# Design review: a minibinder against an ACT domain-containing protein

The target is an ACT domain-containing protein from Marininema halotolerans.

Target sequence: MASKNHPIQLSGGNASGFFVRTQFNFSATPRTYACFLSGLADRNVSITGILETVIGRRRRVRVVVSQPNVERRRDLVKTRNVLKNLGIPFRETKVIQARVINIPTGVPGVIRSFNNALYCKMRISNTYIGENSYIYIDVANRNIPQALRILRMMSPPQCPTNCP

Starting binder sequence: MLPTSEEALEIFFDEGEAAVKAILRRNMVEARRMGFNPNDDRLGDYTPEQEELIDRNYAVMTALQVMFPEEEFRALLAEVEEDARRA

This is the structural model for those sequences.
């Protein structure tokens, strides 16, 4: 039976698929951040998603490397090596990548659909857009299985909103 | 043919743990036939075929790593590696 709610399809072959990518998490000075970017470029490692925030004199970086449609192990190893060579402490976490491939041009509300399926059930630490308009949804790694189960539903229950 | 990350997650949700474990086992058997360990985290001189297997294995490993607590994942990996040695 088809849903009457008409939510954006979040799984399968018609609207988007959900994947898991590695997010590198670190903080750096502007100079050290410039060296990180140069190190990746020198090693032919692409950045396919990034969120950078200035906090005081440092940059808080969340970055996904490699290609938009494939995560190559070599690119991860090279990224670790660049960070280690620069002495940058870092963490690797997993992040959900939503590939919104088959949504018609001009359809608004994709980020709203993901956010409102999850926000009452778990904390979303970051949401950002990367290459190919793919969306990264950063929840605690322990919550990723639940988030994937929700996002993959044809009509995910939406969290309540009481917007003015 | 080894599945991508998307295919591995689909199989996990539709068919369950045993099906995904079988895929990982097949991958490890194929890698042993080719004479290398796809879970080696060193940069090496791999052939294009080896690089493809490494990337597809990593995709499957990543999907499984997310779906299991770390302890269960390590146990699963150890079991699969042992099974691959016997094949």
């Amino acid at each position: 039976m088809a849903s009457k709610n008409h939510p954006i399809q979040l799984s399968g072959g018609n609207a988007s698929g959900f994947f898991v990518r590695t997010q590198f998490n670190f903080s750096a000075t502007p100079r050290t951040y410039a060296c990180f970017l140069s190190g990746l470029a020198d090693r032919n490692v692409s950045i396919t998603g990034i969120l950078e925030t200035v906090i005081g004199r440092r940059r808080r970086v969340r970055v996904v490397v490699s290609q938009p449609n494939v995560e190559r192990r070599r690119d991860l190893v090279k990224t670790r090596n660049v960070l280690k060579n620069l002495g940058i402490p870092f963490r690797e976490t997993k992040v959900i990548q939503a590939r919104v491939i088959n949504i018609p041009t001009g359809v608004p509300g994709v980020i709203r659909s993901f956010n409102n399926a999850l926000y009452c059930k778990m904390r979303i630490s970051n949401t950002y857009i990367g290459e190919n308009s793919y969306i990264y949804i950063d929840v605690a790694n322990r919550n990723i299985p639940q988030a994937l189960r929700i996002l993959r539903m044809m009509s995910p229950p939406q969290c309540p909103t009481n917007c003015p | 043919m080894l599945p991508t990350s998307e295919e591995a997650l689909e199989i996990f949700f539709d068919e369950g743990e045993a099906a995904v474990k079988a895929i990982l086992r097949r991958n490890m058997v194929e890698a042993r036939r080719m004479g290398f360990n796809p879970n080696d985290d060193r940069l090496g001189d791999y052939t294009p075929e080896q690089e493809e297997l490494i990337d597809r294995n990593y995709a499957v490993m990543t999907a499984l790593q997310v779906m299991f607590p770390e302890e269960e994942f390590r146990a699963l990996l150890a079991e699969v590696e042992e099974d691959a040695r016997r094949a």

All structures and outcomes here are model predictions, untested by experiment.

## 1. Candidate D55N/M67F

The starting design is the first parent. In its helix 3, Asp55 forms a salt bridge with target Arg72 and a hydrogen bond to the Arg73 backbone, while Met67 rests against target Pro145.

Consider D55N/M67F: relative to the parent, predicted affinity is sharply lowered. No reliable binding mode emerges. Losing the charge beside Arg72 is a plausible cause, though neither mutation is isolated.

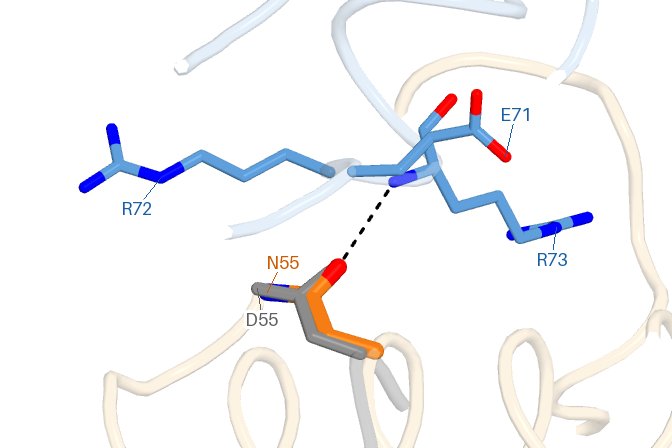
D55N near target Glu71, Arg72 and Arg73, with the old side chain gray, the new one orange and target residues blue. Throughout, dashed lines are the polar contacts of just the one model drawn; only those that persist from model to model count as bonds in the text.

## 2. Candidate G44W/I54W

Binder Gly44, in a loop, has no stable target contact; Ile54, in helix 3, lies against target Arg73.

G44W/I54W greatly weakens predicted affinity, and the binder's placement becomes uncertain. Tryptophan may crowd Arg73 or distort a loop that relies on glycine's flexibility.

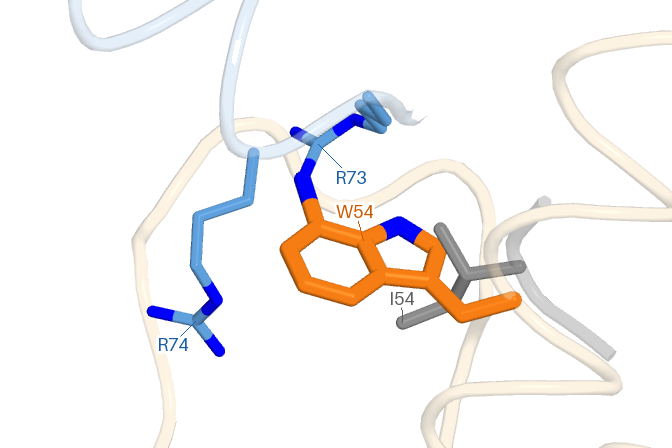
I54W beside target Arg73 and Arg74.

## 3. Candidate E10K/E51N/D55R

Binder Glu10 (helix 1), Glu51 and Asp55 (both helix 3) form salt bridges with target Arg152, Arg74 and Arg72, respectively.

Computed affinity after E10K/E51N/D55R stands far below the parent's. There is no dependable structure, but removing three acids and adding two positive charges probably turns attraction to these arginines into repulsion.

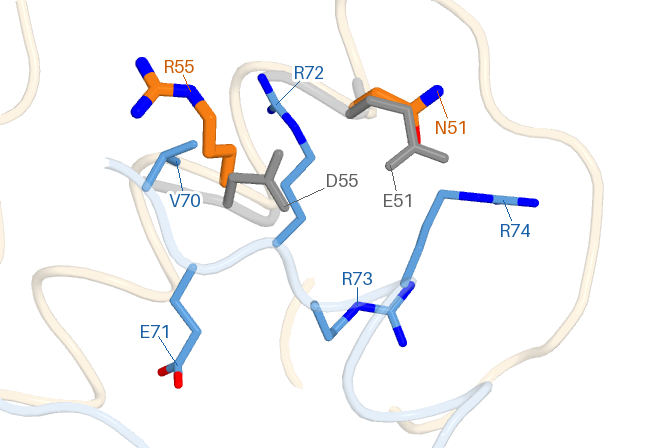
D55R and E51N overlaid on the parent's pose, near target Arg72, Arg73 and Arg74.

## 4. Candidate G44W/Y58I

Binder Gly44 has no regular partner, whereas Tyr58, in helix 3, hydrogen-bonds to target Thr22 and Lys94 and contacts Glu71 and Leu76.

The G44W/Y58I variant is dropped: it is predicted to bind much worse. Its contacts are unresolved. Isoleucine cannot replace tyrosine's hydrogen bonds, although the tryptophan could also be responsible.

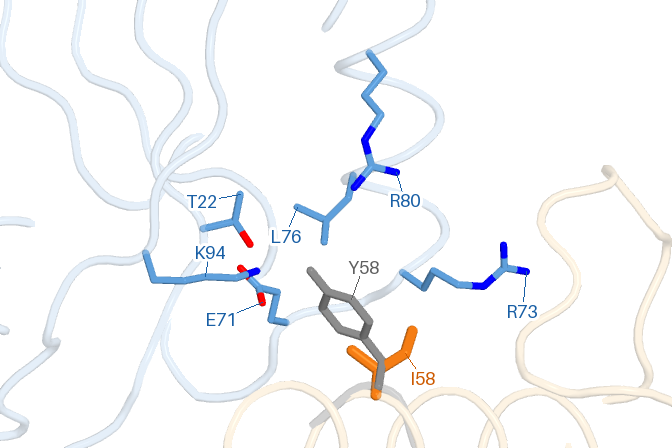
Y58I overlaid on the parent's pose, among target Thr22, Glu71, Leu76 and Lys94.

## 5. Candidate R42H/L43F/D55A

In the binder's loop, Arg42 grazes target Arg73, and Leu43 nestles against target Arg74, Val77 and Lys78. Binder Asp55 pairs with target Arg72.

With R42H/L43F/D55A, the modelled binder appears to bind far less tightly and cannot be placed reliably. Loss of the Asp55 carboxylate is again a suspect, alongside the altered loop.

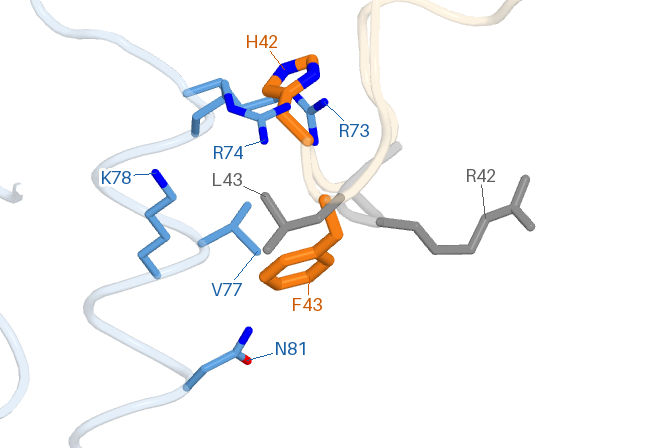
L43F and R42H overlaid on the parent's pose, near target Arg73, Arg74, Val77 and Lys78.

## 6. Candidate S5W/L43Y/M67E

Binder Ser5, in helix 1, brushes target Phe19. Leu43 meets the target helix around Val77, and Met67 touches target Pro145.

In silico, the S5W/L43Y/M67E variant's affinity declines steeply relative to the parent. No trustworthy complex results. The aromatics may be too bulky, or glutamate may suit the nonpolar proline poorly.

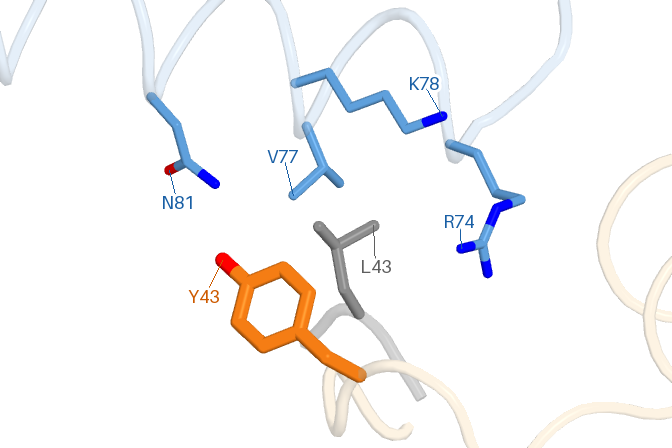
L43Y overlaid on the parent's pose, beside target Arg74, Val77, Lys78 and Asn81.

## 7. Candidate R32H/M67F

Binder Arg32, in helix 2, makes no lasting target contact; Met67 sits against target Pro145.

With R32H/M67F, predicted affinity is lowered, so the starting design remains the parent. His32 stays unengaged and Phe67 still meets Pro145, but binder Val66 loses target Val20. The ring may nudge helix 3. Since a defined complex survives M67F here, D55N seems the larger problem in candidate 1.

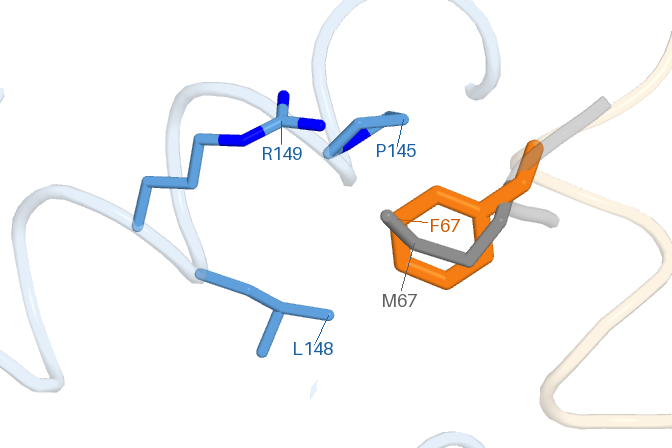
M67F beside target Pro145, Leu148 and Arg149.

## 8. Candidate E6V/F13L

In binder helix 1, Glu6 lies against target Phe19, and Phe13 covers target Leu148, Arg149 and Arg152.

E6V/F13L greatly improves predicted affinity and becomes the parent. Val6 contacts target Phe19 and Leu148, while Leu13 meets Pro145. Binder Thr4 reaches Phe19, Ser5 hydrogen-bonds to the target Val20 backbone, and Gln65 to target Lys94. Binder Val66 and Met67 lose Val20 and Pro145, respectively. A nonpolar residue at 6 and a smaller one at 13 may together seat helix 1 better.

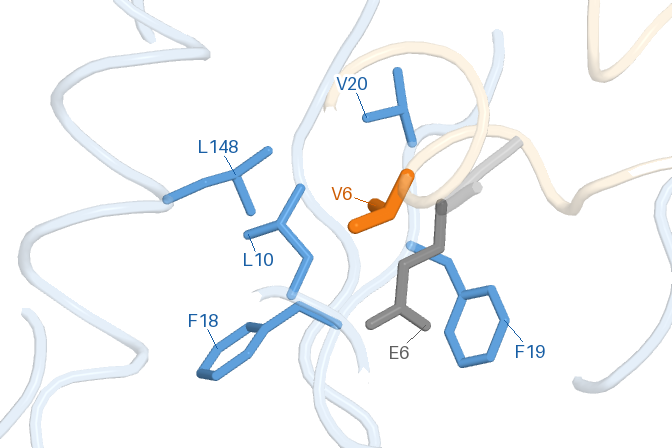
E6V near target Phe19, Val20 and Leu148, with the old binder overlaid on the new pose.

## 9. Candidate V6E/Y58R

Binder Val6 touches target Phe19 and Leu148. Tyr58 hydrogen-bonds to target Thr22 and Lys94 and now leans on Arg73 and Leu76.

Predicted affinity after V6E/Y58R stands far below the parent's, with no credible bound arrangement. Arginine may be repelled by Lys94 and Arg73, while glutamate returns charge to a nonpolar patch.

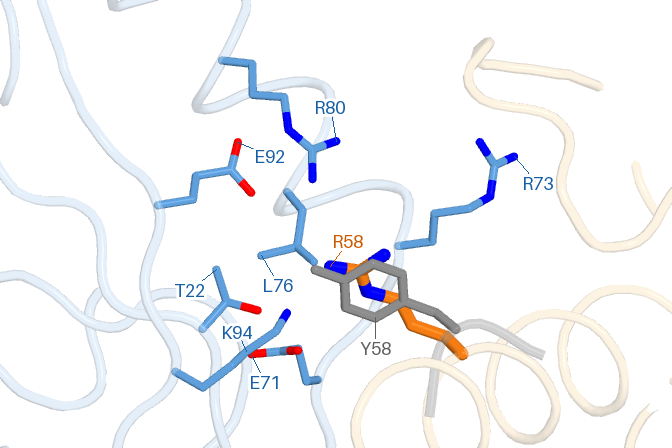
Y58R among target Thr22, Arg73, Leu76 and Lys94.

## 10. Candidate E7N/E10Y

In this parent, neither Glu7 nor Glu10 of helix 1 contacts the target consistently.

The E7N/E10Y variant is set aside, as its computed binding is much worse. Asn7 finds no partner. Tyr10 hydrogen-bonds to the target Phe18 backbone and touches Arg152, which also pairs with binder Asp14. However, the Thr4 contact and the Ser5 and Gln65 hydrogen bonds gained in candidate 8 disappear, suggesting that the new contacts come with a poorer overall fit.

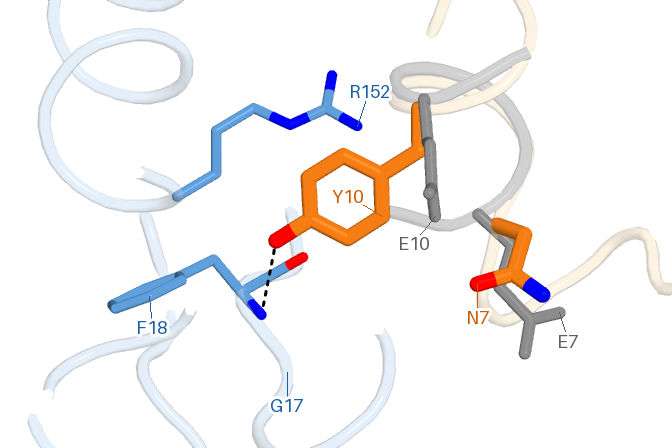
E10Y and E7N near target Gly17, Phe18 and Arg152, with the old binder overlaid on the new pose.

## 11. Candidate S5V/T62Y/Q65Y

Binder Ser5 hydrogen-bonds to the target Val20 backbone. In helix 3, Thr62 contacts target Val20 and Lys94, and Gln65 hydrogen-bonds to Lys94 and, through its backbone, to target Asn141.

With S5V/T62Y/Q65Y, the binder is expected to bind far less tightly. Its position is undetermined. Valine lacks serine's hydroxyl, and two tyrosines probably overfill the space around Lys94.

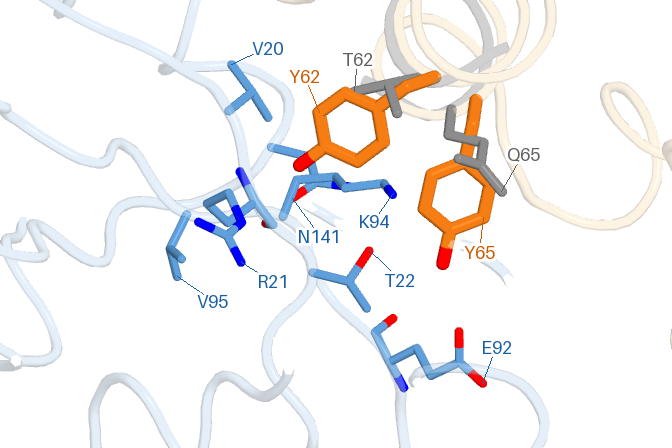
Q65Y and T62Y overlaid on the parent's pose, near target Val20, Lys94 and Asn141.

## 12. Candidate E51M/Q65E

Binder Glu51 forms a salt bridge with target Arg74; Gln65 engages target Lys94 and Asn141.

In silico, the E51M/Q65E variant's affinity falls far below the parent's. Met51 only skims Arg74, which gains a hydrogen bond to the binder's Gly44 backbone. Glu65 forms a salt bridge with Lys94 but loses Asn141. The new interactions apparently do not repay the losses.

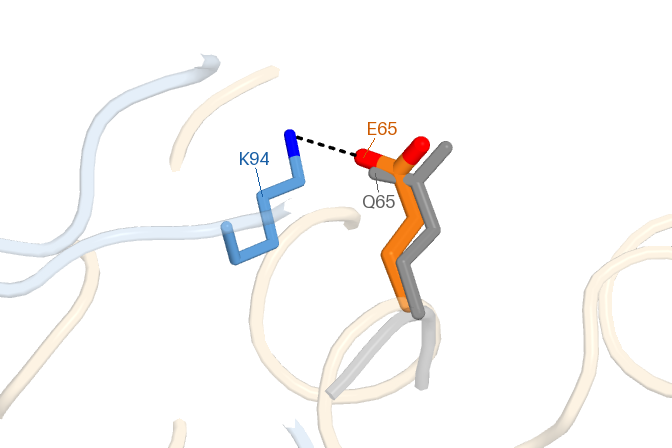
Q65E beside target Lys94.

## 13. Candidate L9V/Q65S

Binder Leu9, in helix 1, rests on target Pro145, while Gln65 links target Lys94 and Asn141.

Consider L9V/Q65S: modelled affinity is greatly lowered relative to the parent. Val9 meets target Leu148 instead, and Ser65 hardly reaches Lys94. Binder Met67 regains Pro145, but Leu13 loses it and Ser5 loses its hydrogen bond. Either shortened side chain may lack the reach to hold the parent's arrangement.

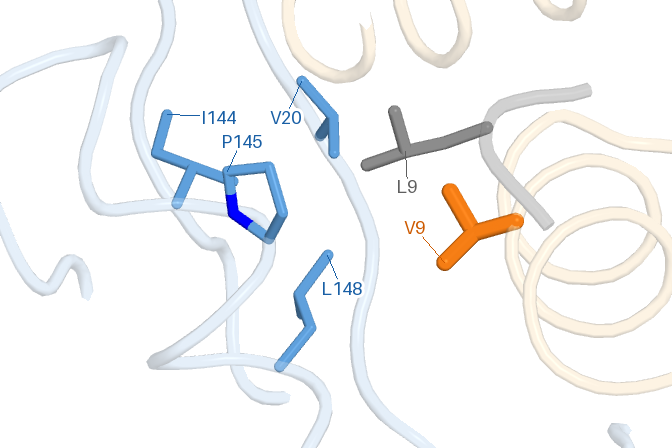
L9V among target Val20, Ile144, Pro145 and Leu148.

## 14. Candidate D40S/D41E/I54L

Binder loop residues Asp40 and Asp41 lightly touch target Arg73, with Asp41 also grazing Val77. Binder Ile54 lies against Arg73.

D40S/D41E/I54L improves predicted affinity and becomes the parent. The Ser40 and Arg42 backbones now hydrogen-bond to Arg73, while Glu41 and Leu54 keep their predecessors' contacts. Binder Thr62 gains a hydrogen bond to target Lys94, and Thr4 leaves target Phe19. The loop may cradle Arg73 better, but no single mutation can be credited.

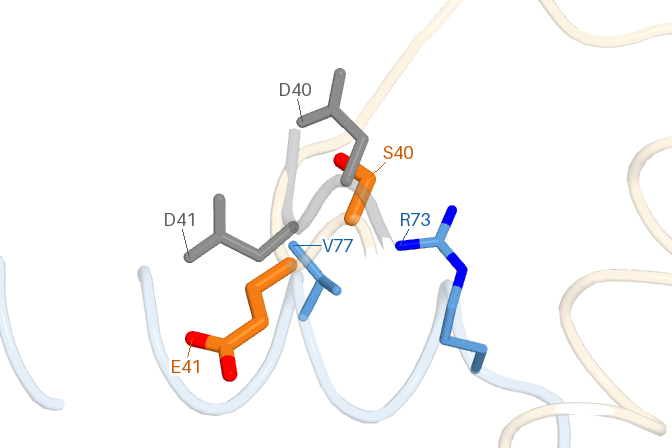
D41E and D40S beside target Arg73 and Val77.

## 15. Candidate V6E/N39T/F68H

Binder Val6 contacts target Phe19; loop residues Asn39 and Phe68 have no persistent target partners.

Computed affinity after V6E/N39T/F68H stands far below the parent's. Glu6 still touches Phe19, and Thr39 and His68 remain unengaged. Despite some new packing, binder Ser5 and Thr62 lose their hydrogen bonds, and Leu9 shifts from target Pro145 to Val20. Charge at position 6 may unseat helix 1, though the other mutations could act indirectly.

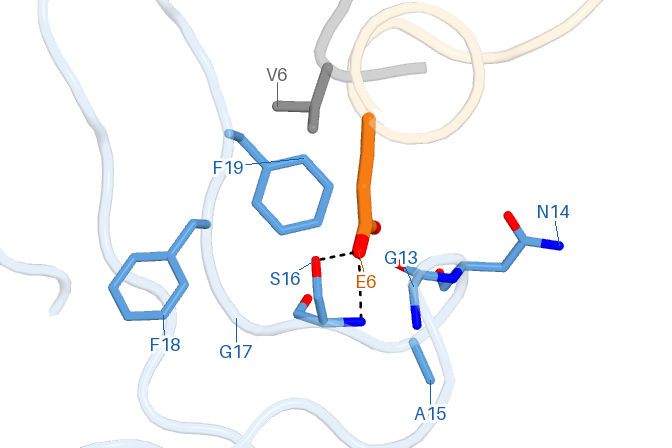
V6E beside the target stretch from Gly13 to Phe19.

## 16. Candidate V6E/L54I/F73Y

Binder Val6 and Leu54 contact target Phe19 and Arg73, respectively. The binder's own Phe73, in helix 4, has no stable target contact.

In silico, the V6E/L54I/F73Y variant's affinity declines sharply relative to the parent. Glu6 touches target Ser16, Phe18 and Phe19, Ile54 keeps Arg73, and Tyr73 gains no partner. A backbone hydrogen bond to Arg73 passes from binder Arg42 to Asn39. Ser5 again loses its bond and Leu9 again moves to Val20, implicating the shared V6E without isolating it.

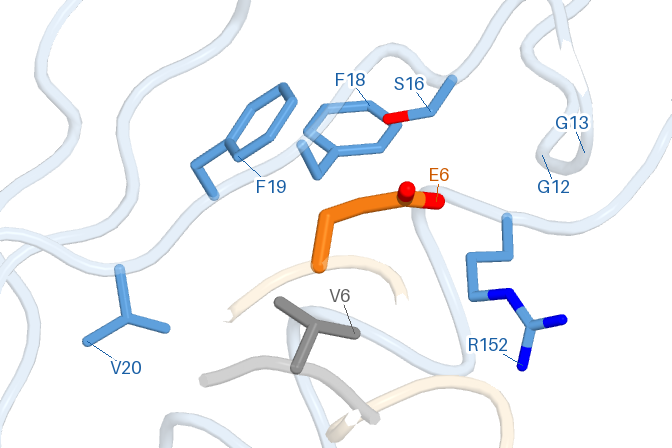
V6E near target Ser16, Phe18, Phe19 and Val20.

## The best design and what the target favors

Candidate 14 is the best design. It carries E6V/F13L/D40S/D41E/I54L, has a confidently modelled interface, and is predicted to bind far better than the start.

Final sequence: MLPTSVEALEIFLDEGEAAVKAILRRNMVEARRMGFNPNSERLGDYTPEQEELLDRNYAVMTALQVMFPEEEFRALLAEVEEDARRA

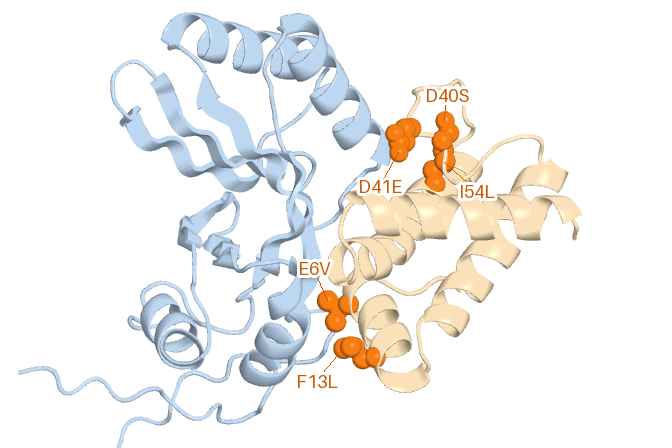
The final complex, with the target pale blue, the binder pale orange and side chains that differ from the start as orange spheres.

At the target's arginine cluster, the predictions favor acids at binder positions 51 and 55, facing Arg74 and Arg72. Aliphatic side chains at 43 and 54 flank them, and the loop backbone at 40 and 42 accepts hydrogen bonds from target Arg73. Around target Lys94, they favor the neutral hydrogen-bonding set of binder Tyr58, Thr62 and Gln65, with Val66 packed alongside.

On helix 1, they favor moderately sized nonpolar residues: Val6 against target Phe19, and Leu9 and Leu13 against Pro145. Binder Glu10 pairs with target Arg152. The hydrogen bond from binder Ser5 to the target Val20 backbone appears worth preserving, since its loss repeatedly accompanies large predicted declines.

Because mutations come in groups, these preferences are inferences. The predictions argue against removing the acids at 51 and 55, placing glutamate at 6, replacing Tyr58, shortening Leu9 or Gln65, and adding bulky aromatics at the interface.